Student: My target is a phospholipase C/D domain-containing protein from Eubacteriales: MVINTHRVLSTIIYDKTYENLNFRLEFNYFLWGNIKPDVIPNLVIKSHYKAESLDLVINEILKLSKTPDVFQNLKAYYAFSEKIGVICHFLSDFFCMPHNKQWFLNSSKMLSHLKYENKLNKMAQNTQSLPELSLASVDKMESETLKSYIETNIEEYSLKEDYRNDMIYASNICAKIIEAVVLSINKEHSNKIMQIA

My starting nanobody is: QVQLVESGGGLVQAGGSLRLSCAASGSISLINVMGWYRQAPGKQRELVATIFIAGQTDYADSVKGRFTISRDNAKNTVYLQMNSLKPEDTAVYYCRHSVRDDDGKYDYWGQGTQVTVSS

Modelled complex:
């Protein structure tokens, strides 16, 4: 997805997570995290394609879910919001047809890739909200559970070639992953309190 | 399973100040919103201010610049500093503690504290 598509998705994902949780990310840091992987050249070496980066993204999700002290100071909260944004960037790209189908590895597909992302962005410019999907919650914060959850939803999304469908799945999956991370942090905090008492 | 203890209400002259406190105890969730609502006689309960765990705040337009919400996470306590009080601020003020966990969203309310602003 192009930078502006990620910017539009950032606002939609932010609003979905605010409405679904009694929790607010820091918006500017979350927005920066969603854009950062396309702006900083050294992060471009990390592939935006599912086949190469899915396990790295899952490992980052799991790390964040085990940081119950993240809200003890503003610096930790800002860093958390940015890291969630980076995760949402890559998840959103996994629900973009060129990045899911690895069109970049085929030079004859490069022009089609650019055309696809430009059309997606034109639609994104007129989008303020996206429908909620009836997605299952993430059962456990474990590597294989997360991988199966993401891949199952990629298979379902891939049944339909529609620019709006890319954004609908990207926004809903990102919101579900954020919910799972935040609820896992809350559970880790409660367990820590019980062990101290 | 959260208990809320409110304090700091009373009678004050217009232009005066009060500080409300609400201490939460029991099964405290990390993911929470604390805040203040008010209800004047014959009116619906309205939002005054909210504060999130990381310190982000929202205010009703009628109180912006006069009221300041704050929280002490170590004490699980929320404060409302009310300055430049007006007769229109006369109401019962209710503390709210809202949590989200695996089972859903839960709201806990204090019993309310009376604030009366004389002209």
């Amino acid at each position: 997805m192009v930078i502006n598509t990620h910017r539009v998705l950032s606002t939609i994902i932010y609003d979905k997570t605010y409405e679904n949780l009694n929790f607010r990310l820091e918006f500017n840091y979350f927005l920066w995290g969603n854009i950062k992987p396309d702006v900083i050249p050294n992060l471009v070496i990390k592939s935006h394609y599912k086949a190469e980066s899915l396990d790295l993204v899952i490992n980052e999700i799991l790390k964040l879910s085990k940081t119950p002290d993240v809200f003890q100071n503003l610096k930790a909260y800002y860093a958390f919001s940015e890291k969630i944004g980076v995760i949402c960037h890559f998840l959103s790209d996994f629900f973009c047809m060129p990045h899911n189908k690895q069109w970049f590895l085929n030079s004859s597909k490069m022009l089609s890739h650019l055309k696809y992302e430009n059309k997606l962005n034109k639609m994104a410019q007129n989008t303020q909200s996206l429908p909620e999907l009836s997605l299952a919650s993430v059962d456990k914060m474990e590597s294989e559970t997360l991988k199966s959850y993401i891949e199952t939803n990629i298979e379902e999304y891939s049944l339909k070639e529609d620019y709006r469908n890319d954004m609908i799945y990207a926004s809903n999956i990102c919101a579900k992953i954020i919910e799972a991370v935040v609820l896992s942090i809350n559970k880790e905090h409660s367990n820590k309190i019980m062990q101290i008492a | 399973q959260v208990q809320l203890v409110e304090s700091g209400g009373g009678l004050v002259q217009a232009g005066g100040s009060l500080r409300l406190s609400c201490a939460a105890s029991g099964s405290i969730s990390l993911i929470n919103v604390m805040g203040w609502y008010r209800q004047a006689p014959g009116k619906q309960r309205e939002l005054v201010a909210t504060i999130f765990i990381a310190g982000q705040t929202d205010y009703a337009d009628s109180v912006k610049g006069r009221f300041t919400i704050s929280r002490d996470n170590a004490k699980n306590t929320v404060y409302l500093q009310m300055n430049s009080l007006k007769p229109e601020d006369t109401a019962v003020y209710y503390c709210r503690h809202s949590v989200r966990d695996d089972d859903g969203k839960y709201d806990y309310w204090g019993q309310g504290t009376q604030v009366t602003v004389s002209s």

How does it sit?

Tutor: Numbering runs sequentially along each chain. In CDR1, L30 and I31 lie against target F71, F23 and a helix bearing N186. In CDR2, F52 covers target Y18, N22, F23 and R24, while D58 pairs with R24. In CDR3, S98 and K105 hydrogen-bond to target N22, and R100 pairs with E179. All structures and binding effects here are computed, with no experimental test.

Student: Is the variant with L30→S and A54→Y predicted to strengthen or weaken binding?

Tutor: Predicted to strengthen it. A54 touched only target Y77, whereas tyrosine packs against V70, F71, L74 and Y77 and hydrogen-bonds to the backbone of V70, Q72 and N73. S30 keeps F71 and bonds to H189, though the binder's backbone bonds to N186 lapse. The replacements share the credit, and this becomes the reference, the best design so far.

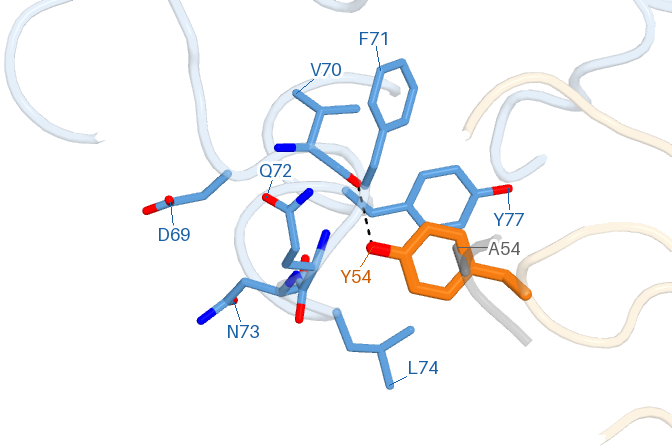
A54→Y near target V70, F71, L74 and Y77, with the old side chain gray, the new one orange and target residues blue. Each close-up shows one of several predicted models, with close polar atoms joined by dashes; the text goes by what most predictions agree on, which may be fewer bonds.

Student: What is the expected effect of S29→D in CDR1?

Tutor: Expected to diminish binding greatly. Serine hydrogen-bonds to target N186, and with aspartate the model finds no reliable pose. A charged group that cannot donate a hydrogen bond may suit this spot poorly.

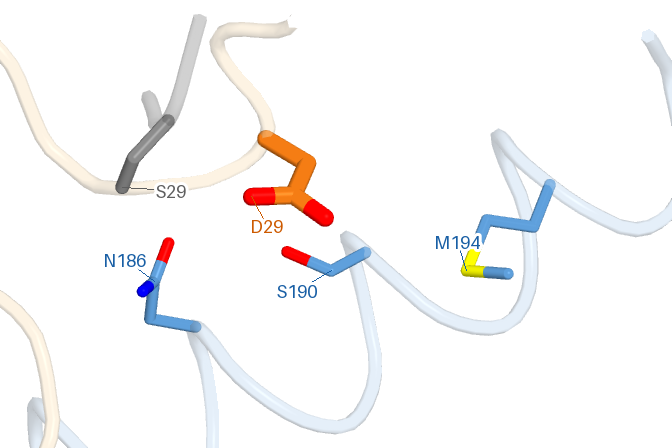
S29→D near target N186, S190 and M194.

Student: Tighter or looser after I28→T, also in CDR1?

Tutor: Tighter, by prediction. Isoleucine had no steady contact. Threonine's backbone bonds to target S190, and binder S30 gains a backbone bond to N186, so the smaller, polar residue may help the loop settle against the helix. This is the new reference.

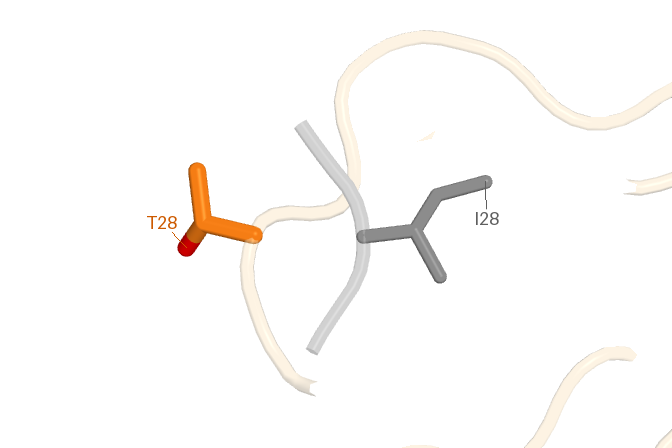
I28→T, with no target residue close enough to draw.

Student: Does F52→I strengthen or weaken binding?

Tutor: It is predicted to weaken it. The ring spans target Y18, N22, F23 and R24, but isoleucine reaches only R24. This patch seems to need a broad, flat side chain.

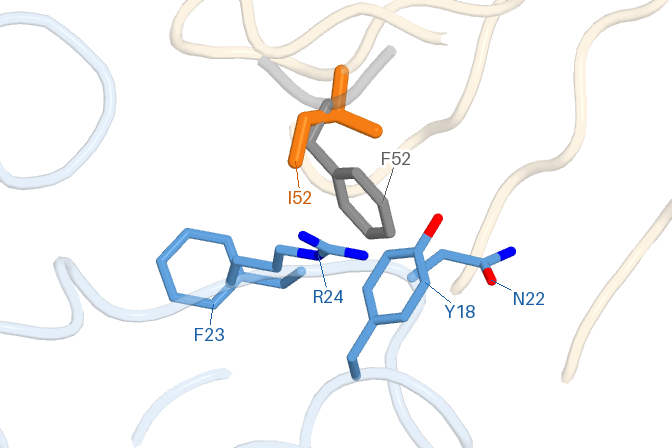
F52→I near target Y18, N22, F23 and R24.

Student: What should I expect from V99→M in CDR3?

Tutor: Much weaker predicted binding, with no trustworthy pose. Valine only grazes target N22, so its contacts don't explain the drop.

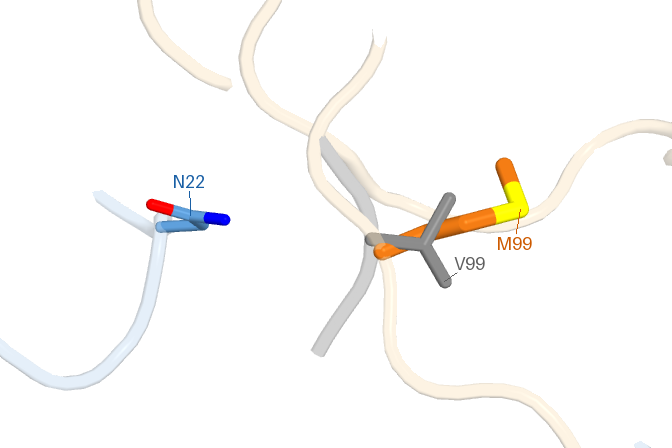
V99→M, placed in the reference pose, near target N22.

Student: Tighter or looser after D102→Y in CDR3?

Tutor: Neither, really, in the model. Aspartate's salt bridge with target K187 gives way to packing against that lysine, and contacts elsewhere are both gained and lost. The charge pair looks replaceable, but the reference keeps D102.

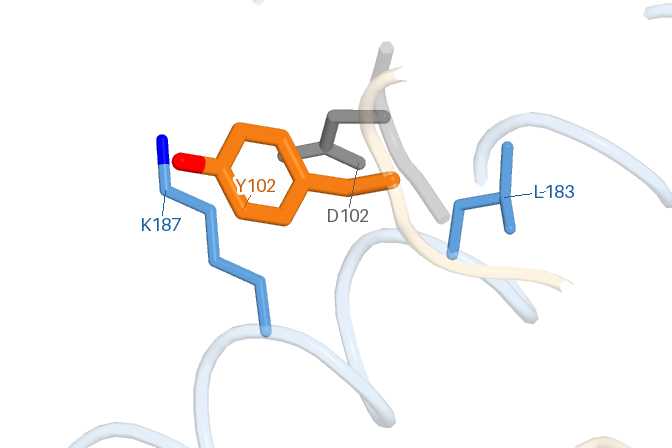
D102→Y near target L183 and K187.

Student: Do V33→S and F52→W together strengthen or weaken binding?

Tutor: They are predicted to weaken it sharply. S33 hydrogen-bonds to target N22 where valine packed, but binder K105 loses its own bond to N22. Tryptophan keeps Y18 and R24 while losing N22 and F23. Either replacement could be disturbing the fit around N22.

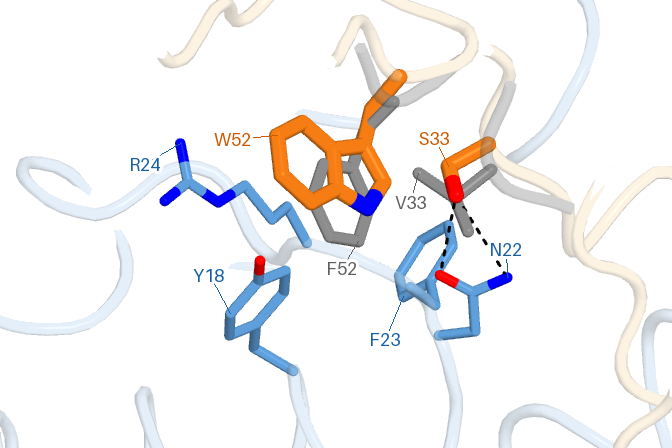
F52→W and V33→S near target Y18, N22, F23 and R24.

Student: What is the expected effect of F52→N with Y54→F?

Tutor: A large expected loss, and no convincing pose. Asparagine removes the ring covering target Y18 and F23, while phenylalanine lacks the hydroxyl that can bond to the target's backbone. I can't divide the blame.

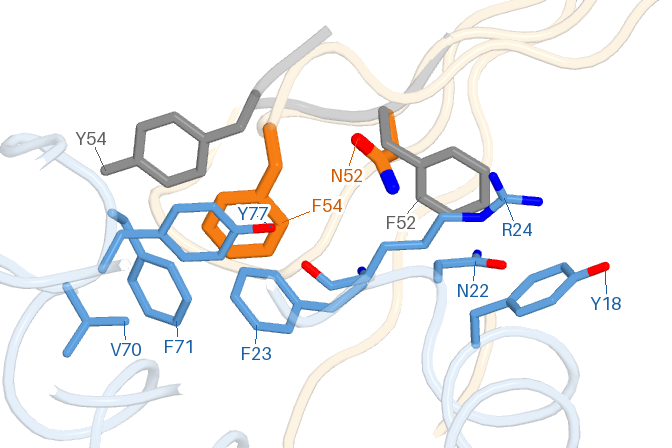
Y54→F and F52→N, placed in the reference pose, near target Y18, F23, F71 and Y77.

Student: Tighter or looser after Y54→L?

Tutor: Looser, as modeled. Leucine still packs against target F71, L74 and Y77, but the backbone bonds to V70, Q72 and N73 disappear. Hydrophobic packing alone apparently cannot match a ring with a polar tip.

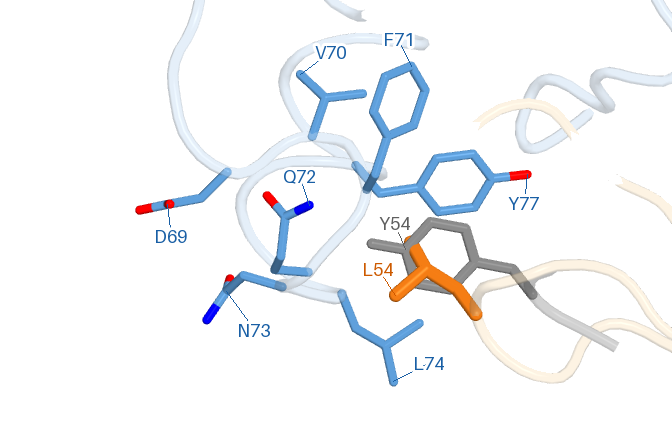
Y54→L near target V70, F71, Q72, N73, L74 and Y77.

Student: Does I31→R with S98→P strengthen or weaken binding?

Tutor: It is predicted to weaken it severely, leaving the pose uncertain. Arginine brings charge into a largely nonpolar site, where I31 touches target L21, F71, V182 and L183. Proline lacks the hydroxyl and backbone NH that serine can offer N22. Either might be enough.

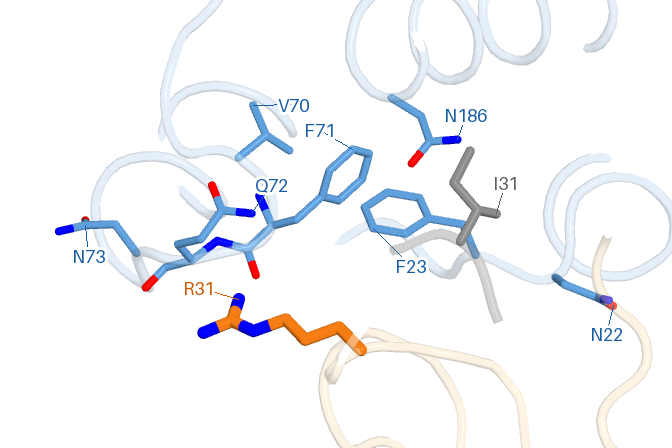
I31→R, placed in the reference pose, near target N22, F23, F71 and N186.

Student: And the expected effect of S98→H alone?

Tutor: Expected to diminish binding greatly, with no dependable pose. Serine bonds to target N22 through both side chain and backbone, and a ring is probably too bulky for that close approach.

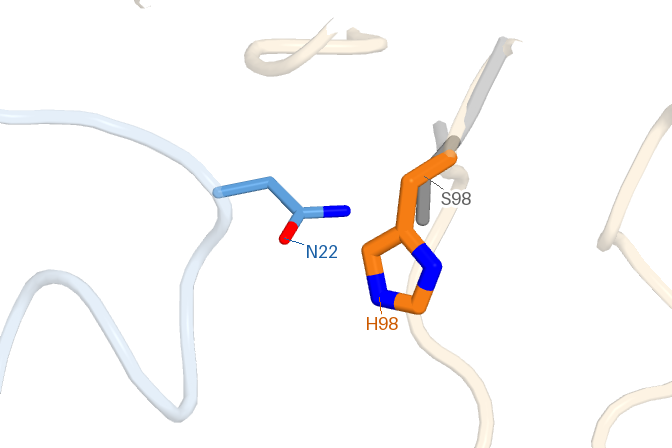
S98→H, placed in the reference pose, near target N22.

Student: Tighter or looser after S98→L with K105→L?

Tutor: Far looser, by prediction, and the model cannot place the binder with confidence. Leucine side chains cannot reproduce the bonds from S98 and K105 to target N22, or from K105 to the E19 backbone. This corner seems to need polar partners, though the pair doesn't isolate K105.

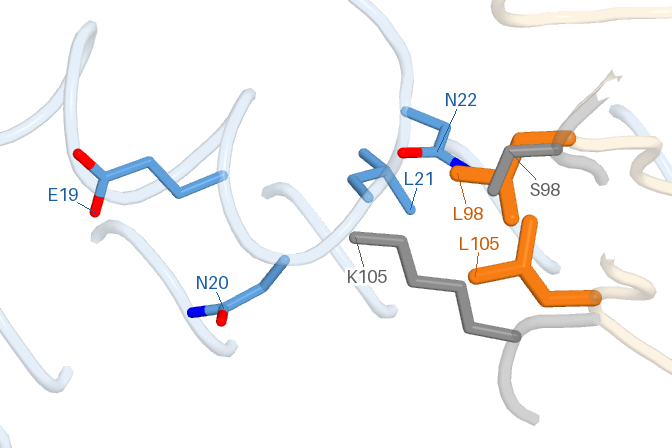
K105→L and S98→L, placed in the reference pose, near target E19, N20, L21 and N22.

Student: Does I31→L strengthen or weaken binding?

Tutor: It is predicted to strengthen it greatly. Leucine keeps target F71, V182 and N186 and trades L21, N22 and L183 for F23. Binder N32 gains a backbone-to-backbone bond with N22, and T28 now packs against S190 and I193. Moving the side chain's branch outward may seat the whole loop better. This becomes the reference.

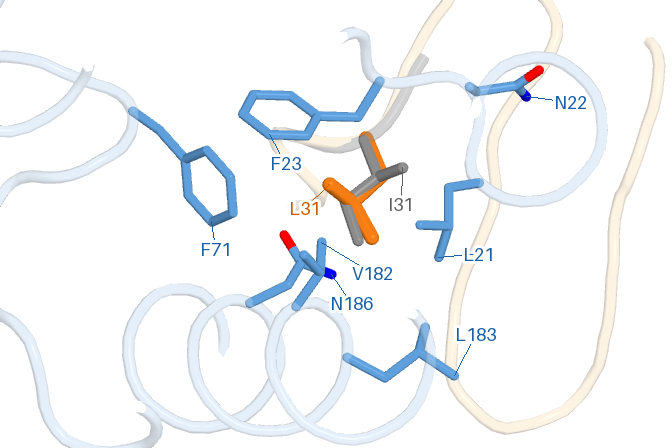
I31→L near target L21, N22, F23, F71, V182, L183 and N186.

Student: What is the expected effect of V33→Q with D102→L?

Tutor: Much weaker expected binding, without a credible pose. Glutamine may crowd target N22, where valine packs, and leucine cannot form the salt bridge with K187. This variant can't separate the two.

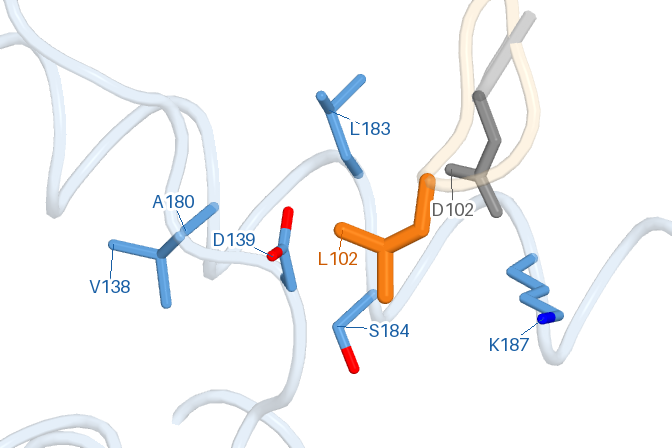
D102→L near target A180, L183, S184 and K187.

Student: Tighter or looser after Y54→S?

Tutor: Looser, in the prediction. Serine touches only target Y77, giving up F23, V70, F71, L74 and the backbone bonds. A hydroxyl evidently needs the ring's reach to be useful here.

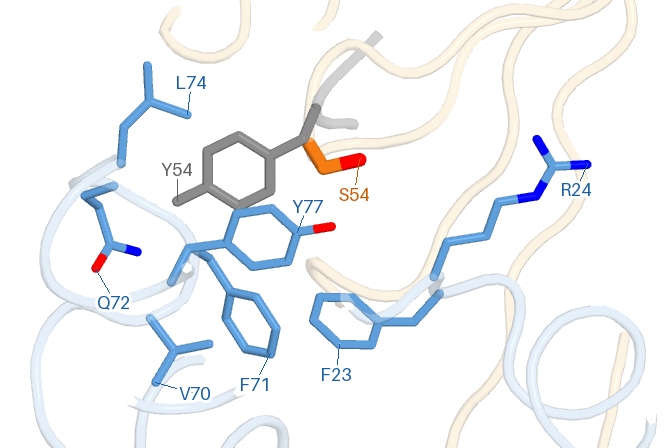
Y54→S near target F23, V70, F71, Q72, L74 and Y77.

Student: Does I53→F with V99→I strengthen or weaken binding?

Tutor: It is predicted to weaken it heavily, and no pose is reliable. I53 rests on target F23 and V99 skims N22. Both replacements add bulk, which either site might lack room for.

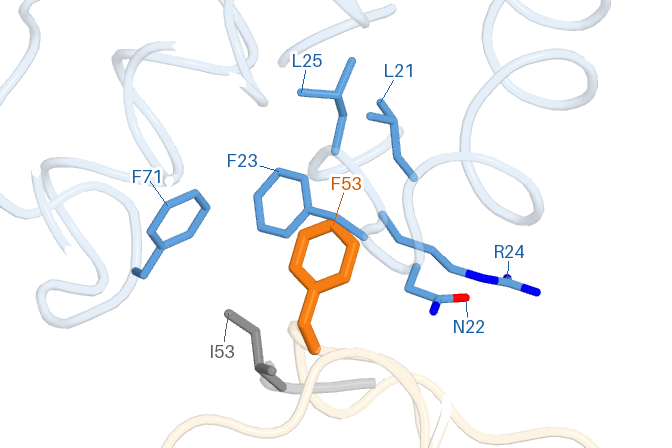
I53→F, placed in the reference pose, near target N22, F23, R24 and F71.

Student: What should I expect from D102→L by itself?

Tutor: A steep fall in predicted binding. Leucine leaves target K187 to pack against L183 and S184, with a backbone bond to L183, and binder N32 loses its bond to N22. Tyrosine gave up the salt bridge harmlessly in an earlier reference, so leaving K187 altogether, or shifting the loop, is a likelier cause.

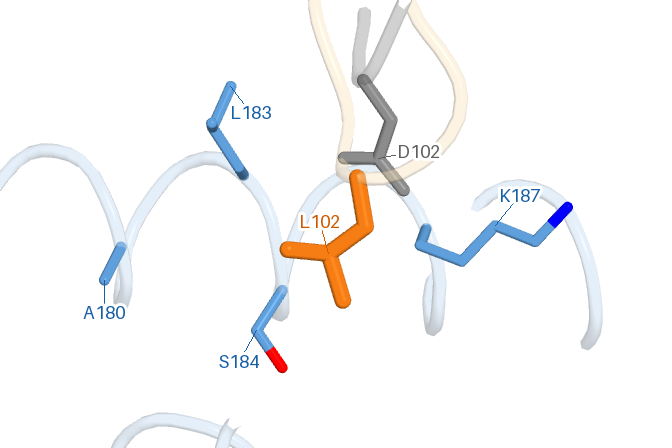
D102→L near target A180, L183, S184 and K187.

Student: Tighter or looser after V99→I alone?

Tutor: Far looser, as computed, again without a clear pose. This replacement could account for the loss seen with I53→F, leaving that one unresolved. Valine's faint contact with target N22 explains little, but since methionine fares badly too, extra bulk may distort CDR3.

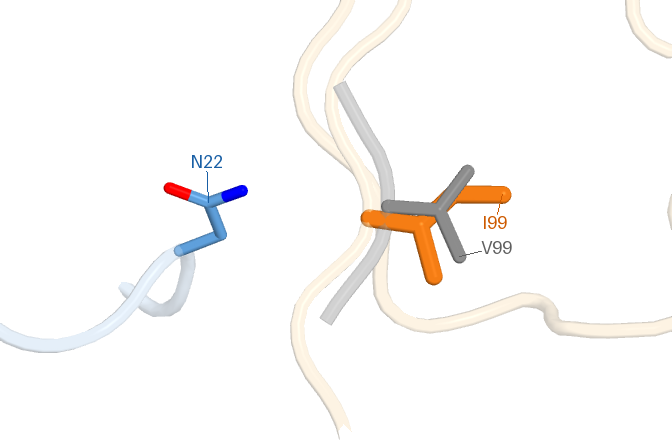
V99→I, placed in the reference pose, near target N22.

Student: Which design is best overall?

Tutor: The one carrying I28→T, L30→S, I31→L and A54→Y. It has a confidently modeled interface and is predicted to bind far better than the start: QVQLVESGGGLVQAGGSLRLSCAASGSTSSLNVMGWYRQAPGKQRELVATIFIYGQTDYADSVKGRFTISRDNAKNTVYLQMNSLKPEDTAVYYCRHSVRDDDGKYDYWGQGTQVTVSS

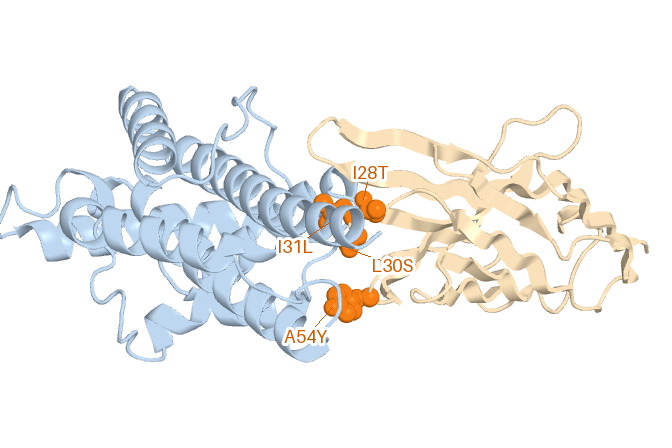
The final complex, target pale blue and binder pale orange, with side chains that differ from the start as orange spheres.

Student: What does this target want from a binder?

Tutor: The predictions favor a close fit around target N22 and F23, with support on either side. On the binder, that means leucine at 31 among target F23, F71 and V182, phenylalanine at 52 over the Y18 patch, and tyrosine at 54 to combine packing with backbone bonds around F71. Small polar residues at 28 to 30 suit the helix bearing N186 and S190. Serine at 98 and lysine at 105 supply hydrogen bonds to N22, while D58, R100 and D102 meet opposite charges.

They disfavor aspartate at 29, added bulk at 98 or 99, losing the ring at 52 or 54, and leucine at 102. Changes at 33, 53 and 105 appear only in pairs, so their separate effects remain uncertain.